Nanobody substitutions against CusR

A phenylalanine on a helix of CusR, surrounded by three aromatic side chains of the nanobody, was the most distinctive residue of the modelled site. CusR is a DNA-binding transcriptional activator from Pseudomonadota, and the sequence used may represent only one of its domains.

Target: MTRGATRITLTSKEFTLLEFFLRHQGEVLPRSLIASQVWDMNFDSDTNAIDVAVKRLRAKIDNDFEPKLIQTVRGVGYMLEVPDGR

Starting nanobody: QVQLQESGGGLVQAGGSLRLSCAASGSSFRLVFMGWYRQAPGKEREFVAGILSFGLEFYADSVKGRFTISRDNDTVYLQMNSLKPEDTAVYYCAAYPRRRSPYDPTKLYWGQGTQVTVSS

Computed backbone of the complex, before any changes:
């Protein structure tokens, strides 16, 4: 997998999300867990914000690259996994 | 265990430049992330810049266009240009190793910090 020396600017929230994924490499993270740990939500809020934030992060670090780092686990949440060999 | 050693901090006038270095040692693991955080007195530690082992570079909005991160194996550098008094802080190097299992401890390794002081 190669992404080159691409410079990416992340908002504070986008980096917090990425850092959370990096701490939990290889773990499926439910959307509710992401909301509580990254957004400090009390869960009466619109959880679509999680999906939007993940989509924005993917657009910056994943959409134009292979193999993908961020995986969707339908009905559950998301996972980041760093491919072997690099 | 991973040990991180920062260097290059100091006192500089506003508008000046500094180059920080951080060397990692003692790791048998590939370091997936290396980066820089900073903490001013009375404030929370905040992300500054980071770089992944496969080349993506990340920057906080507050340093965009002024700071450049680079990496050579297990050494990471931060070139800080156009420094402002607001950049005054202790700068910490940080690294995440590759996790092989969900049962491995989630641990971010930290350096001891290097003081950067920007006078007006």
């Amino acid at each position: 997998m190669t992404r080159g020396a691409t410079r990416i600017t992340l908002t504070s929230k986008e980096f917090t999300l990425l850092e959370f994924f990096l701490r939990h490499q290889g773990e499926v993270l439910p959307r509710s867990l992401i909301a509580s740990q990254v957004w400090d939500m009390n869960f009466d809020s619109d959880t679509n914000a999680i999906d939007v934030a993940v989509k924005r992060l993917r657009a910056k670090i994943d959409n134009d690259f292979e193999p993908k780092l961020i995986q969707t686990v339908r009905g559950v949440g998301y996972m980041l996994e760093v491919p072997d060999g690099r | 265990q991973v040990q991180l050693q920062e260097s290059g901090g100091g006192l500089v006038q506003a508008g000046g430049s500094l180059r920080l270095s951080c060397a990692a040692s003692g790791s048998s693991f590939r370091l997936v992330f290396m980066g820089w955080y900073r903490q001013a007195p009375g404030k929370e530690r905040e992300f500054v810049a980071g770089i992944l082992s496969f080349g993506l570079e990340f920057y906080a909005d507050s340093v965009k266009g002024r700071f450049t991160i680079s990496r050579d194996n297990d050494t990471v550098y931060l070139q800080m240009n156009s420094l402002k008094p607001e950049d005054t802080a202790v700068y910490y190097c940080a690294a995440y190793p590759r996790r092989r299992s969900p049962y491995d401890p989630t641990k971010l390794y930290w350096g001891q910090g290097t003081q950067v002081t920007v006078s007006s």

Residues are numbered sequentially along each chain, without an antibody numbering scheme. Every structure and outcome here came from computation, and none was measured in an assay.

That phenylalanine, target F15, lay against binder F33, Y37 and F47. The binder's CDR2 paired its backbone with target T6, I8 and L10, while CDR3 reached from target E19 to E27 and across to V82 and D84. Each mutant was made from, and compared with, the parent sequence, meaning the best design up to that point.

Mutant 1. V32L lengthened a CDR1 side chain that rested on target V82. The prediction was essentially unchanged. Leucine kept V82 and also reached target L22 and Q25, but the wider contact brought no evident benefit, and valine stayed.

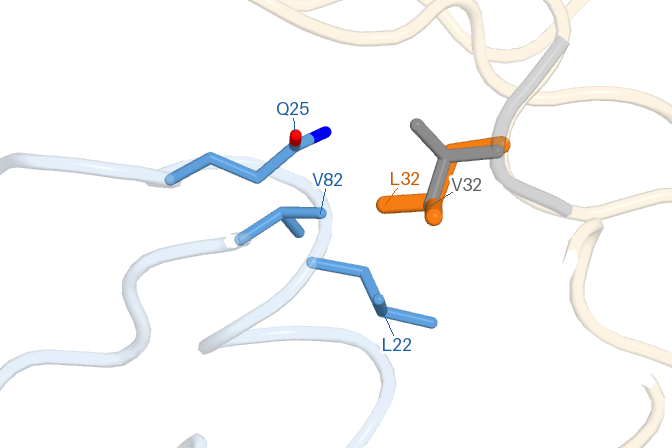
V32L near target L22, Q25 and V82, with the old side chain in gray, the new one in orange and target residues in blue. Only one of the repeated predictions is pictured each time, with dashes for its possible hydrogen bonds; the text goes by what most predictions agree on, which may be fewer bonds.

Mutant 2. E57Q removed the charge from a CDR2 residue that formed a salt bridge with target R7 and backbone hydrogen bonds with T6 and I8. Neither a gain nor a loss was predicted. Glutamine gave up the salt bridge but kept the backbone bonds and still lay against R7, suggesting that charge mattered little here. Glutamate was retained.

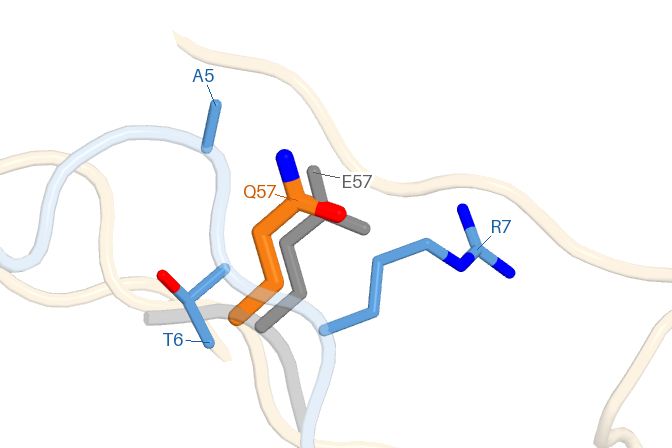
E57Q beside target A5, T6 and R7.

Mutant 3. R100K replaced a CDR3 arginine that made a salt bridge with target D84. The mutant came out level with the parent sequence and was set aside. Lysine found no stable partner on the target, so this bridge seemed dispensable, perhaps because binder R98 also paired with D84.

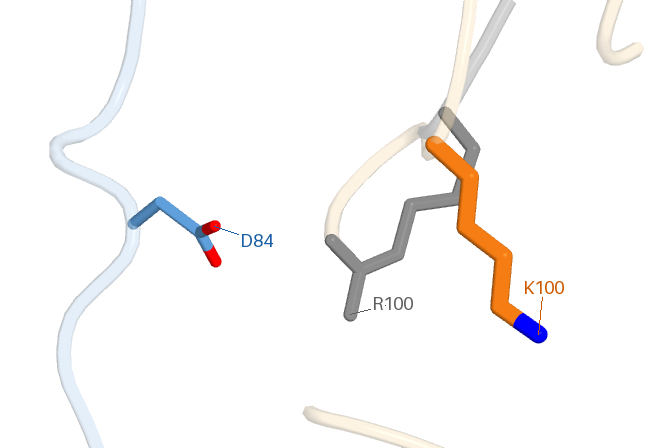
R100K with target D84.

Mutant 4. R30Y altered a CDR1 residue that only grazed target G85 and R86. It made no appreciable predicted difference and was not kept. Tyrosine brushed G85 alone, as suited a position at the rim of the interface. A backbone hydrogen bond also appeared between binder F54 and target R3.

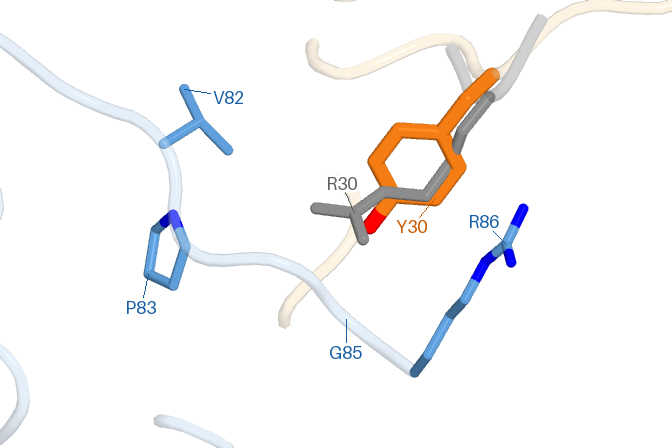
R30Y near target V82, P83, G85 and R86.

Mutant 5. F54V shrank a CDR2 side chain that touched target R3, L69 and V82. The result was a predicted gain, and this became the parent sequence. Valine lay against R3 and made a backbone hydrogen bond with it, while the L69 and V82 contacts fell away. A compact side chain may have let the loop settle more easily, although the same bond had appeared in mutant 4 without benefit.

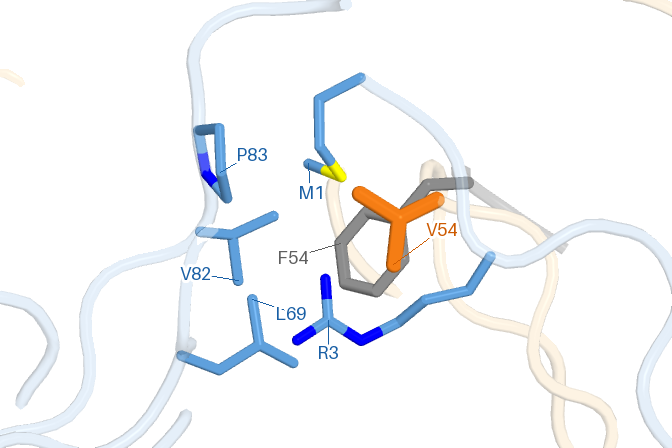
F54V among target M1, R3, L69, V82 and P83.

Mutant 6. S53L/R99Y combined substitutions in CDR2 and CDR3. S53 had skimmed target V82, while R99 had lain against Q25 and E27, hydrogen bonding to the backbone of the first and forming a salt bridge with the second. A large predicted loss followed, and the pair was dropped. L53 only brushed P83 and G85, and Y99 kept just the packing against Q25. Losing the arginine's polar bonds was a plausible cause, but neither substitution was tested alone.

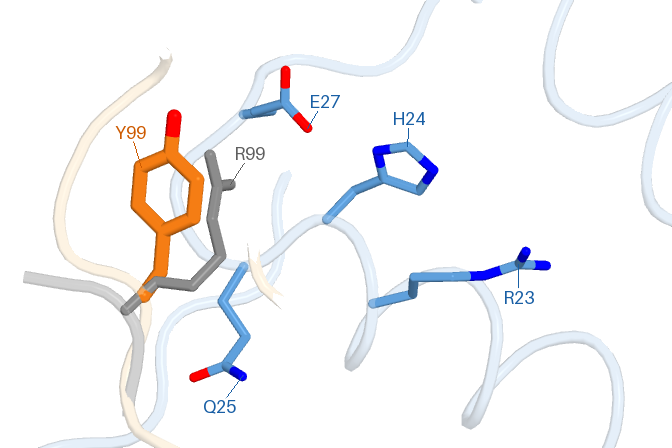
R99Y near target R23, H24, Q25 and E27.

Mutant 7. Y96F took the hydroxyl off a CDR3 ring that sat against target E19, L22 and R23. This gave a predicted gain and was carried forward. Phenylalanine touched the same three residues, and binder L56 acquired a backbone hydrogen bond with target G4. The hydroxyl had shown no hydrogen bond to the target, so a plain ring may have better suited the leucine and the aliphatic stems of its charged neighbours.

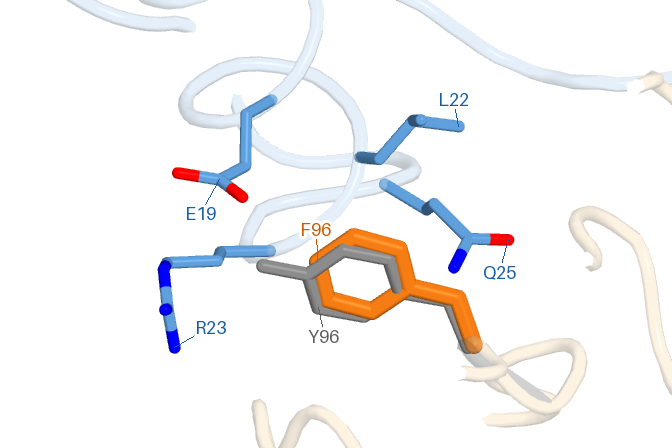
Y96F against target E19, L22, R23 and Q25.

Mutant 8. V32L was made in the parent sequence carrying V54 and F96, where valine still touched target V82. A loss was predicted, so valine remained. Leucine reached L22, Q25 and V82, as in mutant 1. Elsewhere, binder R99 gained a backbone hydrogen bond to target Q25, and L56 lost its bond to G4. The local contacts did not explain the differing outcomes, which may have depended on the surrounding sequence.

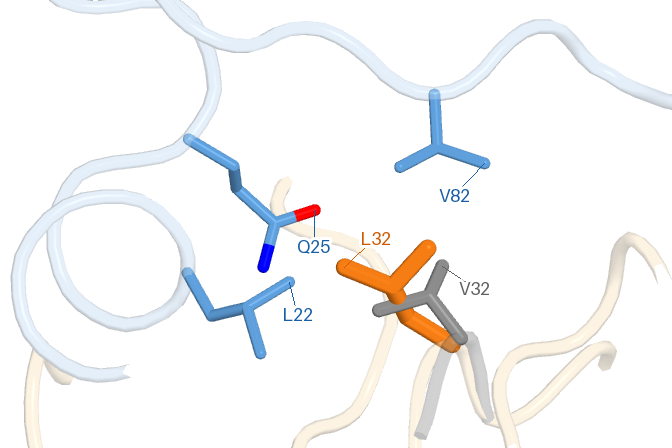
V32L with target L22, Q25 and V82.

Mutant 9. V32L/F58S changed the valine on target V82 together with a CDR2 phenylalanine that covered target I8, L10, L18 and I61. The pair was rejected after a large predicted loss. No reliable binding pose emerged, so new contacts could not be assigned. Serine would have left that hydrophobic patch poorly covered, and V32L alone had cost less in the same parent sequence, which pointed to F58S or to the combination.

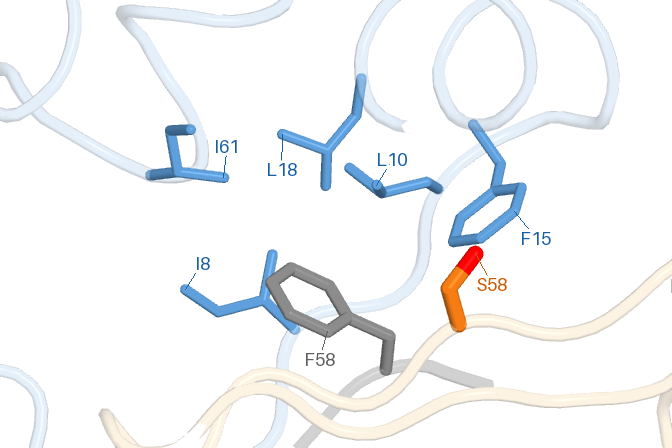
F58S with target I8, L10, F15, L18 and I61.

Mutant 10. V32L/R98K paired the substitution beside target V82 with one in CDR3, where R98 hydrogen bonded to the backbone of V82 and P83 and leaned on D84. Predicted binding fell sharply, and the parent sequence stood. L32 touched L22 and V82, while K98 kept only the bond to V82. In CDR2, backbone bonds to target R3 and G4 gave way to one between binder G55 and target T6. Arginine's broad guanidinium group can span neighbouring carbonyls more readily than lysine's amine, which may explain why the loss exceeded that of V32L alone.

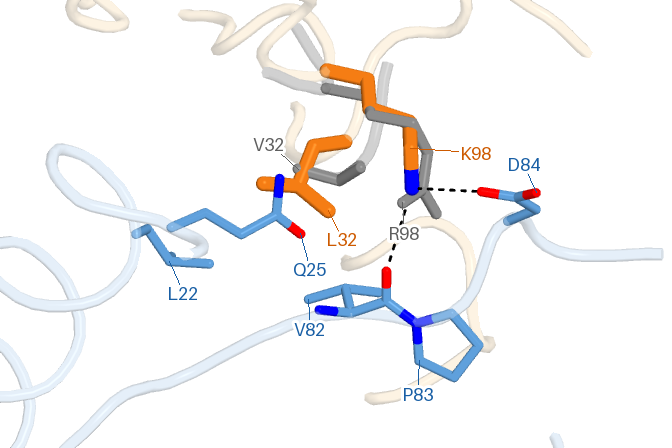
R98K and V32L near target L22, Q25, V82, P83 and D84.

Mutant 11. L108Y enlarged a CDR3 residue that made only glancing contact with target E19 and R23. It produced a predicted loss and went no further. Tyrosine settled against R23, but binder V54 shifted from target V82 to P83, L56 lost its bond to G4, and E57 lost contact with A5. The ring may have nudged the whole binder at the expense of CDR2.

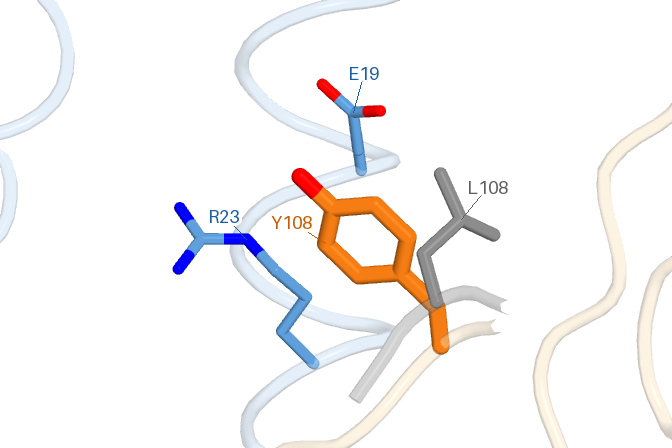
L108Y beside target E19 and R23.

Mutant 12. F58L/T106V changed the phenylalanine over target I8, L10, L18 and I61, and a CDR3 threonine resting on target R23. Together they yielded a predicted gain and formed the new parent sequence. L58 touched only I8 and L10, and V106 stayed on R23. Binder R99 gained a backbone hydrogen bond to Q25, while the V54 contact with V82 and the L56 bond to G4 disappeared. Leucine apparently supplied enough hydrophobic cover, and valine may have suited the stem of R23, but the credit could not be divided.

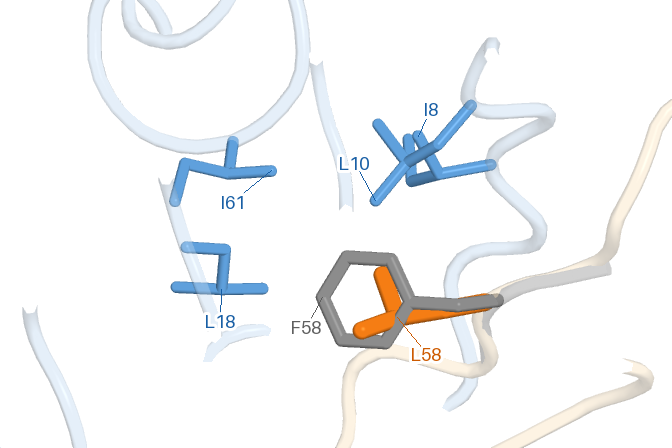
F58L with target I8, L10, L18 and I61.

Mutant 13. V32L was introduced into this parent sequence, whose valine also lay on target V82. The outcome was a predicted loss, and it was discarded. Leucine touched L22 and V82. Binder R98 moved onto V82 and lost its packing and salt bridge with D84, while V106 picked up Q25 and E57 left A5. The longer side chain may have crowded CDR3 in a way the starting design had tolerated.

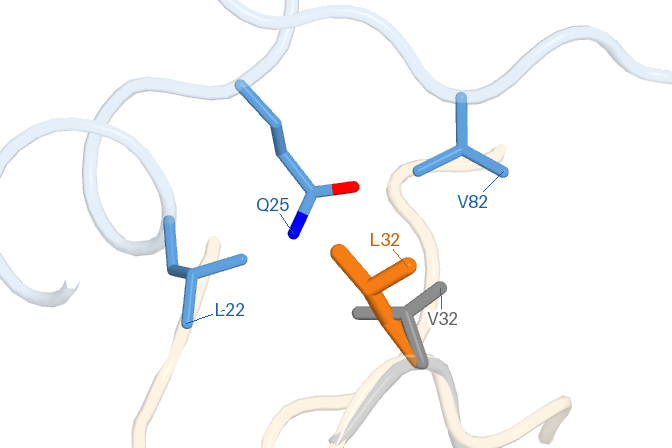
V32L beside target L22, Q25 and V82.

Mutant 14. V54Y/F96M replaced the valine that touched target R3 and P83 and bonded to the R3 backbone, along with the ring on target E19, L22 and R23. The predicted loss was large, and neither was kept. Y54 merely skirted R3, G4, P83 and D84, without the backbone bond, and M96 lost E19. New contacts from binder L56 to target I8 and binder T68 to target R7 did not compensate. The result fitted a preference for a small residue at 54 and a ring at 96, though either substitution could have dominated.

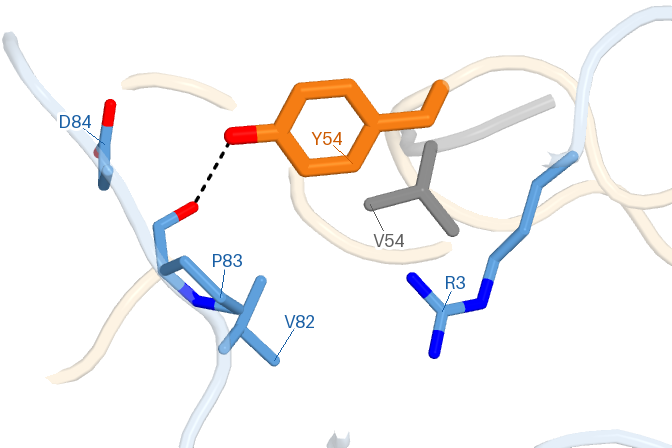
V54Y near target R3, V82, P83 and D84.

Mutant 15. P97A replaced a CDR3 proline whose backbone hydrogen bonded to target Q25. The prediction hardly moved, and proline stayed. Alanine preserved the bond, as expected for a main-chain contact. Binder V106 reached Q25 and L56 regained its bond to G4, suggesting that the G4 bond was not decisive by itself.

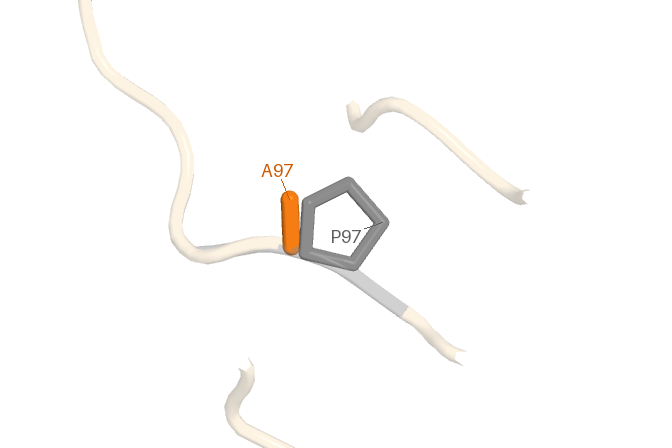
P97A, with no target residue close enough to be drawn.

Mutant 16. G55Y added a side chain to a CDR2 glycine lying loosely along target G4, A5 and T6. Predicted binding held steady, and the substitution was not adopted. Tyrosine made a backbone hydrogen bond with T6, touched F65 and R86, and hydrogen bonded to R86. Binder L52 reached target L18, but V54 and L56 both let go of R3. One set of contacts seemed to have been traded for another of similar worth.

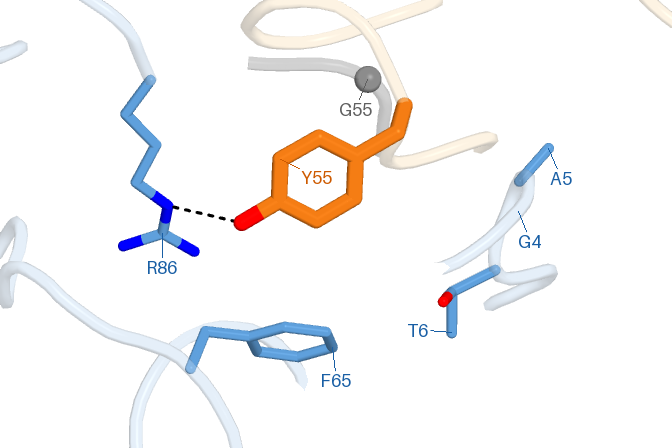
G55Y with target G4, A5, T6, F65 and R86.

Mutant 17. V32W/L52Y put large aromatics in place of the CDR1 valine on target V82 and the CDR2 leucine on target L22. This brought a large predicted loss and was abandoned. The complex had no dependable pose from which to read contacts. The rings probably overfilled the space around L22 and V82, although their separate effects were unknown.

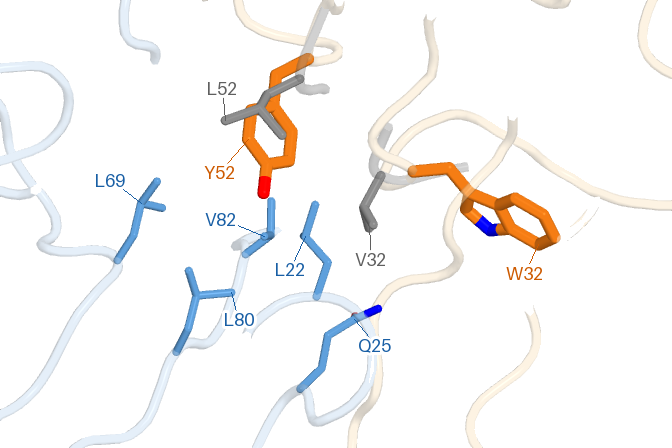
L52Y and V32W laid onto the pose of the parent sequence, near target L22, Q25, L69, L80 and V82.

Mutant 18. G55E/Y59E placed two acids in CDR2. G55 had grazed target G4, A5 and T6, while Y59 had rested on R7 and paired its backbone with I8 and L10. No real change was predicted, and the parent sequence was retained. E55 bonded to the T6 backbone, touched F65 and formed a salt bridge with R86. E59 kept the tyrosine's contacts and added a hydrogen bond to T9. Binder S53, L52 and L56 gained contacts with target R86, L18 and I8 respectively, but V54 and L56 again released R3, which may have offset the additions.

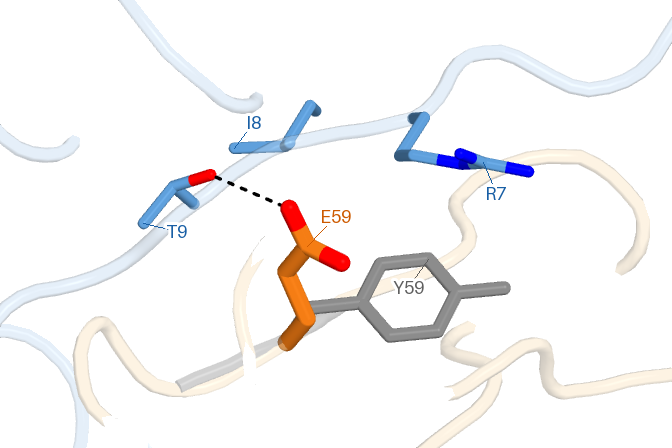
Y59E beside target R7, I8 and T9.

The best design was mutant 12, carrying F54V/F58L/Y96F/T106V. It showed a large predicted gain over the starting nanobody, and its interface was modelled with confidence.

Final nanobody: QVQLQESGGGLVQAGGSLRLSCAASGSSFRLVFMGWYRQAPGKEREFVAGILSVGLELYADSVKGRFTISRDNDTVYLQMNSLKPEDTAVYYCAAFPRRRSPYDPVKLYWGQGTQVTVSS

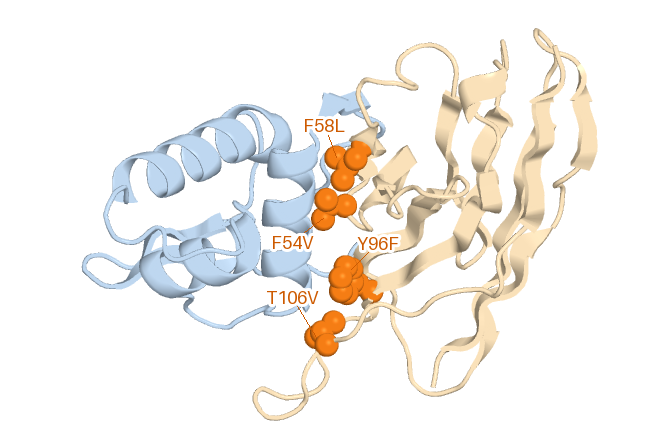
The final complex, with the target in pale blue, the binder in pale orange and the side chains that differ from the start as orange spheres.

Overall, the predictions favored a hydrophobic centre flanked by backbone pairing and polar contacts. Binder F33, Y37 and F47 surrounded target F15 in both the starting and final designs, though they were never varied. Binder positions 57 and 59 paired with target T6, I8 and L10 through the main chain and tolerated the side chains tried. The favored residues were a compact valine at 54 beside target R3, and phenylalanine at 96 against E19, L22 and R23. Leucine at 58, over I8 and L10, and valine at 106, on R23, were favored as a pair. Arginines at 98 and 99, facing target V82 to D84 and Q25 to E27, appeared worth keeping, although that evidence came from double mutants.

The predictions argued against anything larger than valine at binder position 32 and against tyrosine at 108. Within pairs of substitutions, they also disfavored serine at 58 and tyrosine at 52 or 54. Positions 30, 55, 97 and 100 accepted the changes tried without benefit, and extra contacts alone were a poor guide to predicted binding.